# Side-chain replacements in a minibinder against a DUF4440 protein

A loop tryptophan, offering its broad ring to nearby side chains, marked the site examined on this DUF4440 domain-containing protein from Actinomycetes. All structures and outcomes described here were predicted computationally, and none was tested by experiment.

Target sequence: MDTETGTRTHAADLEAIRAVVATVERSQQRKDPDAFLALFRPDAVWTTAHGKVLIGLDAISAFTRTVLPAADWSGQVTYEVAHVLFIRPDVAAVKIRQRYLAPDEESEGAPLYVMSRDDDGRWLLTAGQNTEVVES

Starting 72-residue minibinder: SDIVEYRRSKDMTVIQNKRTRTLDVYYKGQRYRYRYEDPDNPFKGLEVEGVDGDIDPEEVKSEMLKELARVL

Here is the predicted structure of the unmutated complex.
């Protein structure tokens, strides 16, 4: 009963978290900075897979608006939620498999998102650290 | 440090020099140099400063921005 009760307790939050990640995916595929940036807390901290450190939404916005419109995706960008760890009822670590797949090109990231639920029940990107998956 | 190296795809390395406010983009083994104005957003408003390679420096700039977007 404890497992079912715990699962039911988190079911709405898991659905909301997956919806946020789906929105991230869509924003990247469509090169839509506004959709992406709307998911952030104003005080979020972010690090790209290349190691660019972005502190606060102003910095995240400036970088995103510079690079994202220039993206020329010929393939598919996908974000799969691999695992969700609830640190607190309203704070989660979310492990993602990020992939870019095109006929002659592919890459993979393994970002960790920290998400938090605000007083209105909305889950927001609070911290992010991307990591490039490299071939050995 | 005044020198920052940004990781790249197989064909590209980007080196920022904060002292000179330049980006050196090594693309397919050839160097393309750009000057920027805003140290807080060095990838915006790039002006071509030097071209040691055979590829259009606007194309090289576009490829760099694509790589940076991919790994947000």
């Amino acid at each position: 009963m404890d497992t079912e009760t715990g699962t039911r307790t988190h079911a709405a939050d898991l659905e909301a978290i997956r919806a946020v990640v789906a929105t991230v995916e869509r924003s990247q595929q469509r090169k839509d900075p506004d959709a992406f940036l709307a998911l952030f807390r104003p005080d979020a901290v972010w690090t790209t897979a290349h190691g660019k450190v972005l502190i606060g939404l102003d910095a995240i916005s400036a970088f995103t608006r510079t690079v994202l419109p220039a993206a020329d995706w010929s393939g598919q960008v996908t974000y799969e939620v691999a695992h969700v760890l609830f640190i607190r009822p309203d704070v989660a670590a979310v492990k993602i498999r990020q992939r870019y797949l095109a006929p002659d090109e592919e890459s993979e990231g393994a970002p960790l998102y920290v998400m938090s639920r605000d007083d209105d029940g909305r889950w927001l990107l609070t911290a992010g650290q991307n990591t490039e998956v490299v071939e050995s | 440090s005044d020198i920052v190296e940004y990781r790249r795809s197989k064909d590209m390395t980007v080196i920022q020099n904060k002292r000179t406010r330049t980006l050196d983009v090594y693309y397919k083994g050839q160097r393309y140099r750009y000057r920027y104005e805003d140290p807080d957003n060095p990838f915006k408003g790039l002006e071509v400063e030097g071209v040691d390679g055979d590829i259009d420096p606007e194309e090289v700039k576009s490829e760099m921005l694509k790589e940076l977007a991919r790994v947000l």

In the starting model, the binder's helix lay against target V67, L68, Y100 and that tryptophan, W73, while its terminal L72 reached target W46 and F63. The binder's first strand ran past target H50 and K52, and its loop residues N41 and F43 met target A62, F63 and T66. Each trial modified the working design, meaning the best so far, and only predicted improvements were carried forward.

## Trial 1: R8L

Binder R8, in the first strand, only grazed target H50. With R8L, predicted binding improved over the starting design, and the replacement was kept. Leucine rested against H50, probably suiting the ring better than a flexible, charged chain did. Binder K66 also gained a salt bridge to target E105.

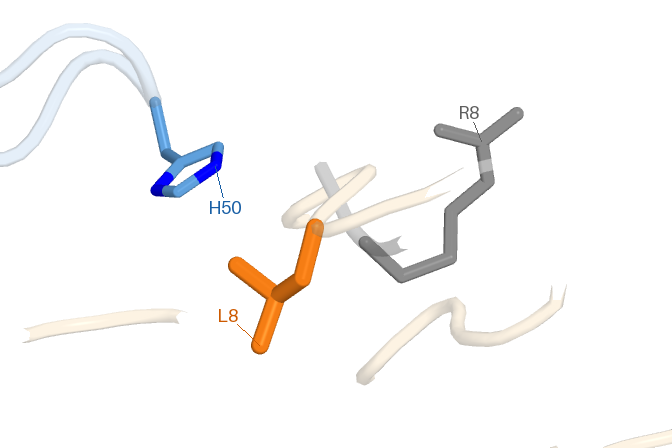
R8L beside target H50, with the old side chain gray, the new one orange and target residues blue. In every panel, a dashed line is a polar contact in that particular model; the text follows the consensus of the predictions, so the two can differ.

## Trial 2: L8F and L72D

Binder L8 touched target H50, and L72 lay among target F36, F63 and T64. The L8F/L72D variant was expected to bind less avidly than the working design. The binder shifted, with F8 still on H50 and the aspartate hydrogen-bonded to target Y79, Q98 and Y113. Those bonds may not have repaid the lost hydrophobic packing, although neither replacement was tested alone.

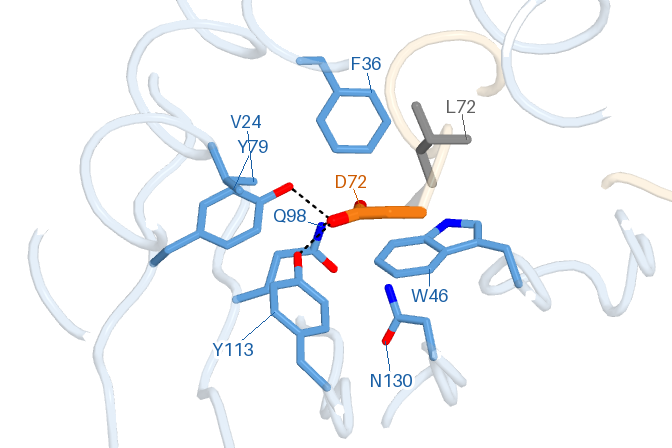
L72D with target F36, W46, Y79, Q98 and Y113.

## Trial 3: R70K

Binder R70, in the helix, touched target Y100, paired with E105 and hydrogen-bonded to S107. The computed outcome of R70K was a large gain in binding, and it entered the working design. Lysine retained the Y100 contact and the salt bridge while adding target W73. Its slimmer chain probably fitted the aromatic rings better. The binder also shifted, bringing its Y6 onto target F63, T66 and V67 and giving up its L8 contact and N41 hydrogen bonds.

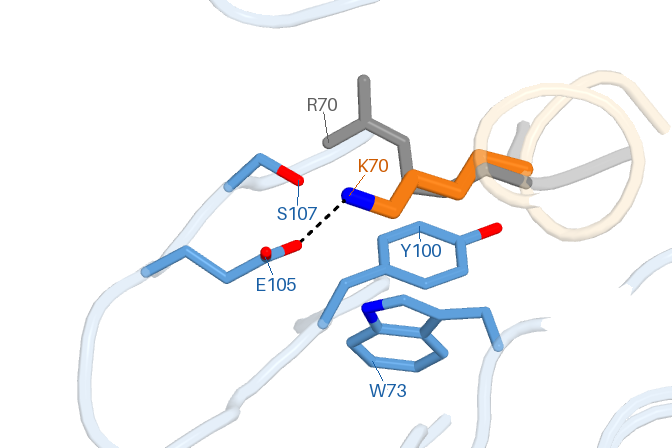
R70K with target W73, Y100, E105 and S107.

## Trial 4: A69F and K70I

Binder A69 lightly brushed target A71, W73 and Y100, while K70 engaged both rings and E105. Swapping in A69F and K70I left a much weaker predicted binder. No reliable placement emerged, so contacts could not explain the loss. Crowding and removal of the positive charge were both plausible causes.

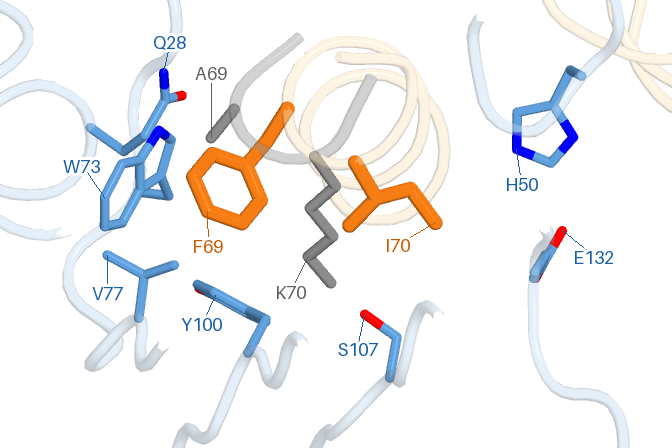
A69F and K70I with target residues including H50, W73 and Y100.

## Trial 5: L65H

Binder L65, in the helix, shared a backbone hydrogen bond with target D72. Following L65H, the design was predicted to bind more weakly. Histidine preserved that bond and added contact with D72, so the contacts offered no clear explanation.

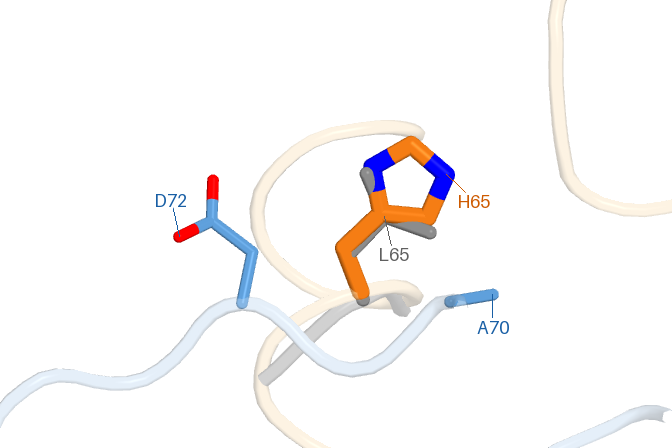
L65H with target A70 and D72.

## Trial 6: E5D and A69E

Binder E5 scarcely reached target K52, and A69 lay loosely beside target A71, W73 and Y100. With E5D and A69E, modelled binding deteriorated relative to the working design. Yet D5 formed a salt bridge with target K52, and E69 formed one with target K31. Setting a carboxylate against target W73 and Y100 may have cost more than these pairs returned, but the two effects were not separated.

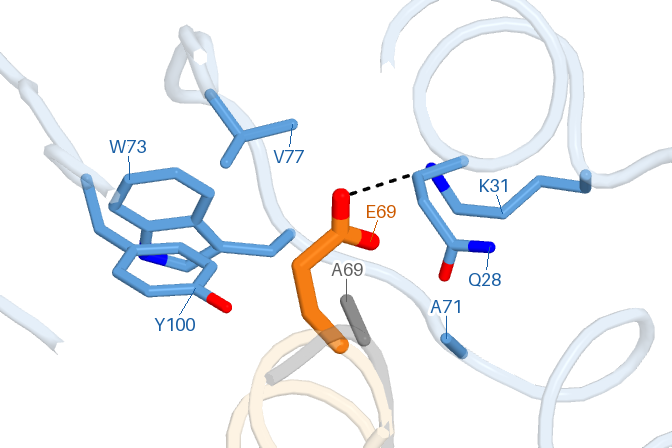
A69E with target residues including K31, W73 and Y100.

## Trial 7: L72S

Binder L72 nestled among target F36, F63, T64 and L68, its backbone bonded to W46 and N130. The L72S variant was predicted to bind less avidly than the working design. Serine kept the W46 bond and added one to target Q28 but lost the nonpolar contacts, suggesting that this pocket favored a sizeable hydrophobic group.

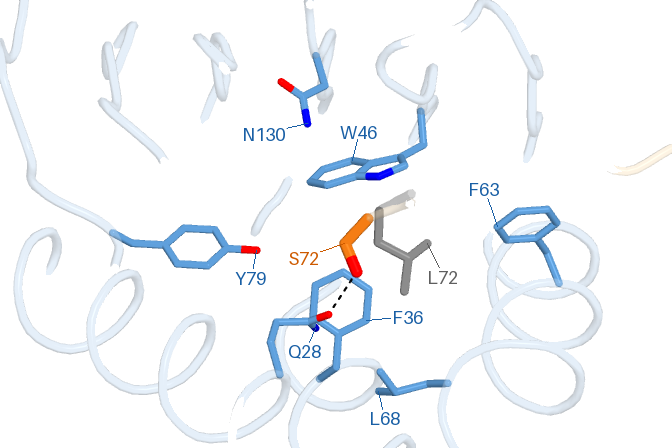
L72S with target residues including Q28, F36, W46 and F63.

## Trial 8: S9N

Binder S9, in the first strand, made only glancing contact with target H50. The predicted outcome of S9N was a loss of binding. Asparagine found no lasting partner, and the binder shifted, trading its Y6 contacts for those of L8 and N41. The effect may therefore have been indirect.

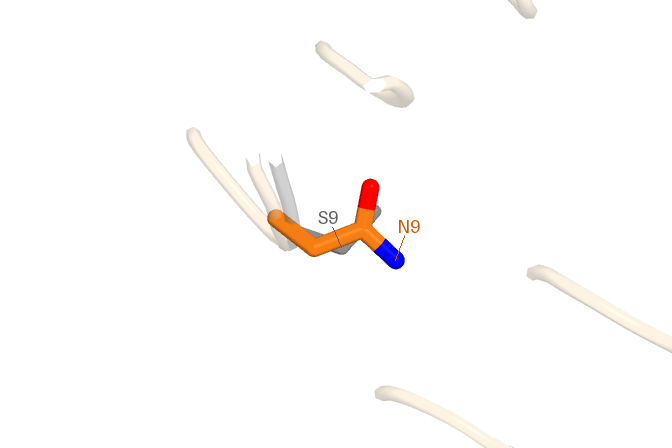
S9N, with the old binder superposed on the new pose and no target residue near enough to draw.

## Trial 9: V71M and L72S

Binder V71 touched target F63 and V67 and shared a backbone bond with A49, while L72 filled the pocket at target F36. Introducing V71M and L72S left a far weaker binder by prediction. Methionine spread onto target T48 and H50, the A49 bond was lost, and serine bonded only to target Q28. Since L72S alone had cost less, methionine probably added to the damage, perhaps through its bulk.

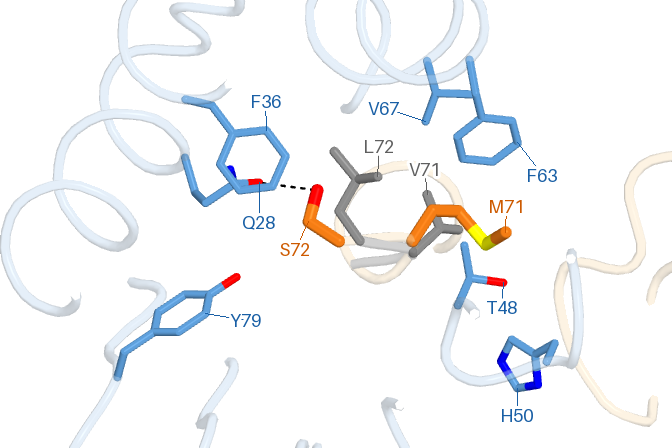
V71M and L72S with target residues including Q28, T48, H50, F63 and V67.

## Trial 10: K70S and V71I

Binder K70 engaged target W73, Y100 and E105, and V71 met target A49, F63 and V67. Following K70S and V71I, the design was expected to bind much more weakly. In a shifted pose, isoleucine lay against target A49 and H50, and serine retained only W73. Losing the salt bridge and Y100 contact was a likely cause, though isoleucine could have contributed.

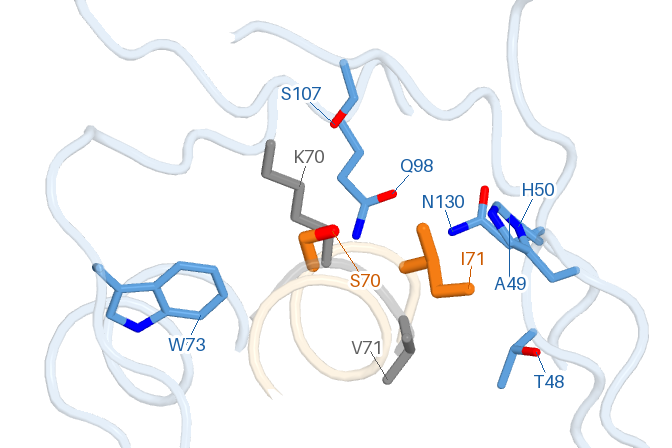
K70S and V71I with target residues including A49, H50, W73 and N130.

## Trial 11: K44H and V71G

Binder K44, in a loop, touched target A70, and V71 still met target A49, F63 and V67. With K44H and V71G, computed binding improved over the working design, and both were retained. Histidine contacted target T66, while glycine kept the A49 backbone bond and added one to target N130. The binder shifted, recovering its L8 and N41 contacts at the expense of those of Y6. Removing a side chain may have let the helix end settle, but neither replacement could be credited alone.

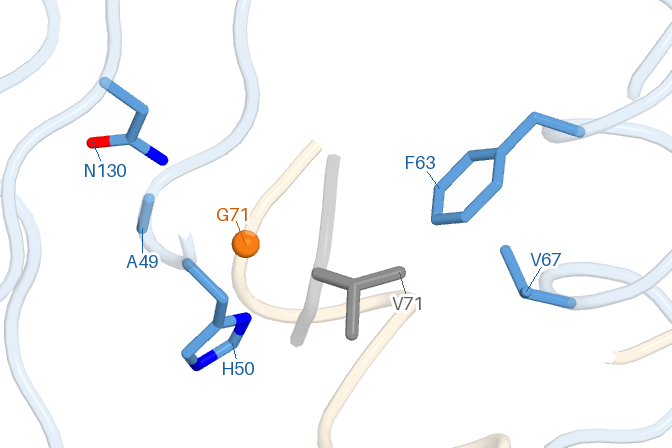
V71G with target A49, H50, F63, V67 and N130.

## Trial 12: D2S

Binder D2, near the amino terminus, had no persistent target contact. The D2S variant was predicted to bind about as well as the working design and was not adopted. Serine likewise found no partner, consistent with a position outside the interface.

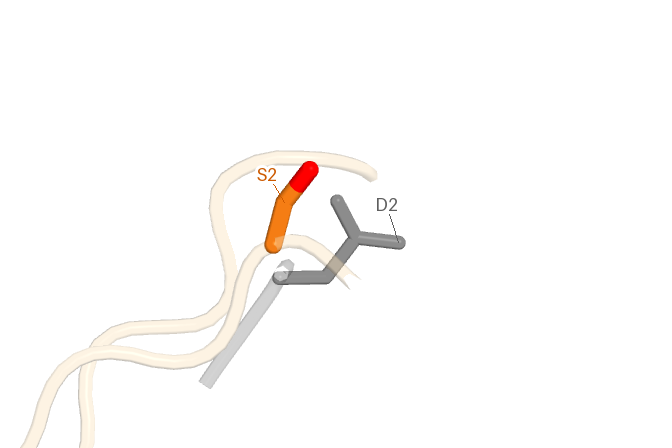
D2S, with no target residue near enough to draw.

## Trial 13: A69R and K70E

Binder A69 now sat against target V67, L68 and W73, while K70 engaged target W73, Q98, Y100 and E105. The modelled outcome of A69R with K70E was a large loss of binding. The binder could not be placed with confidence. Repulsion between the new glutamate and target E105 was one possible cause, and crowding by arginine another.

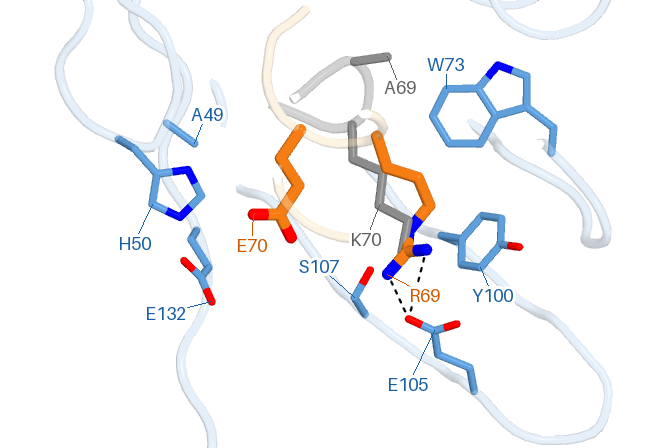
A69R and K70E with target residues including W73, Y100 and E105.

## Trial 14: L8N

Binder L8 leaned on target H50. Swapping in L8N left a weaker predicted binder. Asparagine only skimmed target H50 and E132, and new hydrogen bonds from binder S9 to E132 apparently did not compensate. As with the original arginine, a polar side chain seemed less able than leucine to cover the histidine ring.

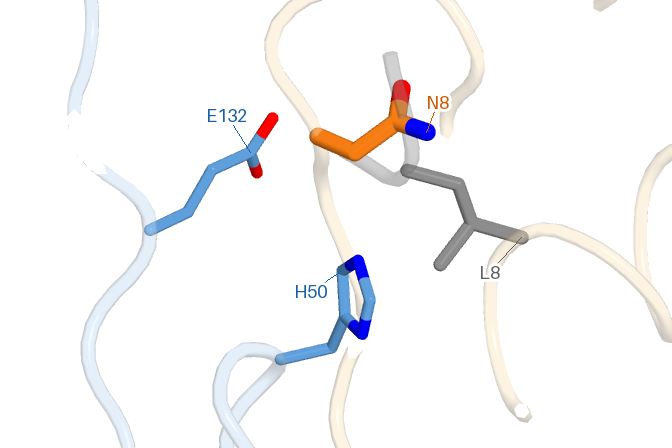
L8N with target H50 and E132.

## Trial 15: G71Q and L72I

Binder G71 made backbone bonds to target A49 and N130, and L72 touched target F36, F63 and V67. Following G71Q and L72I, the design was computed to bind more weakly. Glutamine kept both bonds and reached target E108 and E132, but isoleucine lost F63. Its different branching may have fitted the pocket less well, although a cost from glutamine could not be excluded.

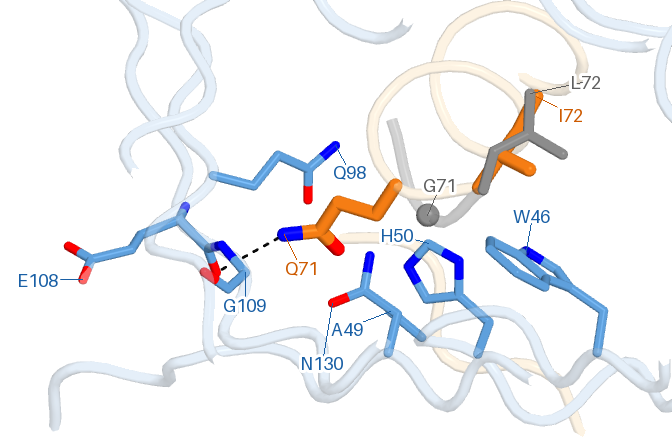
G71Q and L72I with target residues including W46, A49, E108 and N130.

## Trial 16: D40E

Binder D40, in a loop, made marginal contact with target K52. With D40E, predicted binding held steady, and the working design stayed unchanged. Glutamate remained just as peripheral, its extra length yielding no salt bridge.

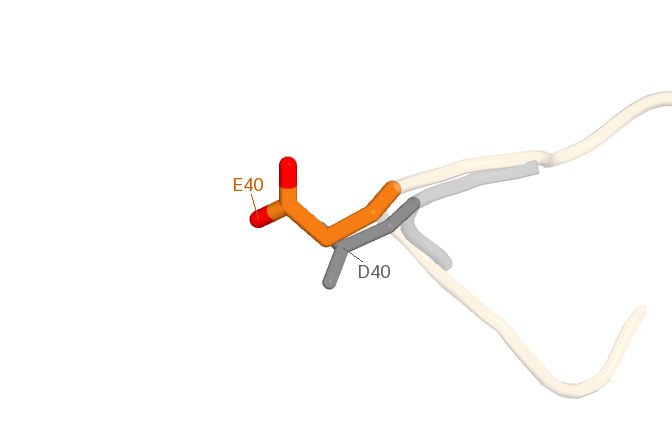
D40E, with no target residue within drawing range.

## Trial 17: K66M

Binder K66, in the helix, touched target A71 and W73 and paired with E105. The K66M variant was expected to bind about as well as the working design and was not retained. Methionine lost the salt bridge but contacted target A71, D72 and W73, suggesting that a long neutral chain could serve here too.

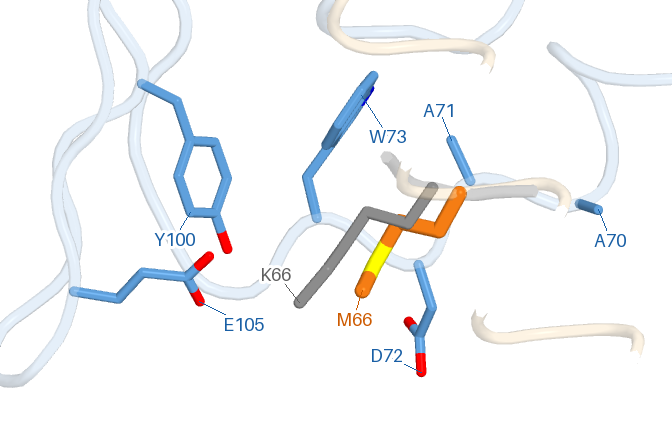
K66M with target residues including A71, D72, W73 and E105.

## Trial 18: L65V and A69S

Binder L65 touched target V67, and A69 met target V67, L68 and W73. The predicted outcome of L65V with A69S was no real change in binding, and neither was kept. Valine contacted target V67 and A70, while serine touched V67 and hydrogen-bonded to W73. Both modest changes seemed tolerated, though opposing effects could have cancelled.

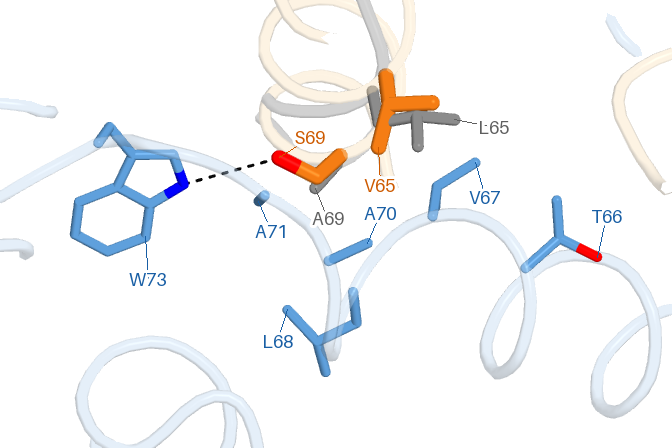
L65V and A69S with target residues including V67, A70 and W73.

## The resulting design and the target's preferences

The best design carried R8L, K44H, R70K and V71G. It was predicted to bind far better than the start, with a confidently modelled interface.

Final sequence: SDIVEYRLSKDMTVIQNKRTRTLDVYYKGQRYRYRYEDPDNPFHGLEVEGVDGDIDPEEVKSEMLKELAKGL

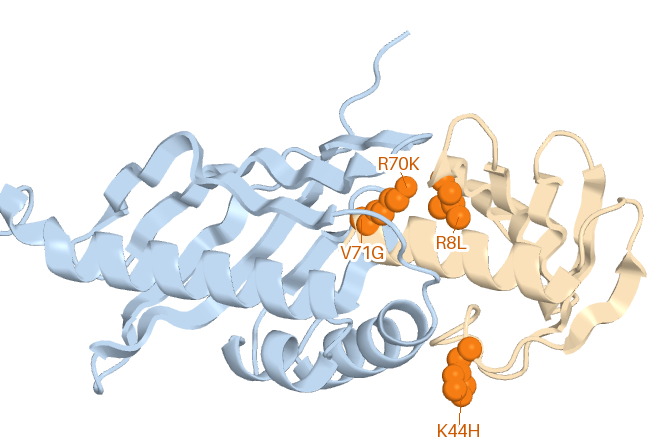
The final complex, with the target pale blue, the binder pale orange and side chains differing from the start as orange spheres.

The predictions favored an interface carried by the binder's carboxyl end. Position 70 did best with lysine, lying along target W73 and Y100 and pairing with E105; even arginine fared far worse. Position 72 favored leucine against target F36, F63 and V67. Between them, glycine 71 made backbone bonds to target A49 and N130, although its benefit was never separated from that of H44. Support came from binder L8 on target H50, and from binder N41, F43 and H44 along target A62, F63 and T66.

The predictions also favored a small residue at binder position 69 and an aliphatic one at 65, while tolerating the changes tried at 2, 40 and 66. They argued against polar side chains at 8 and 72, asparagine at 9 and histidine at 65. On the less direct evidence of paired replacements, they also discouraged bulk or charge at 69, larger side chains at 71 and loss of the positive charge at 70.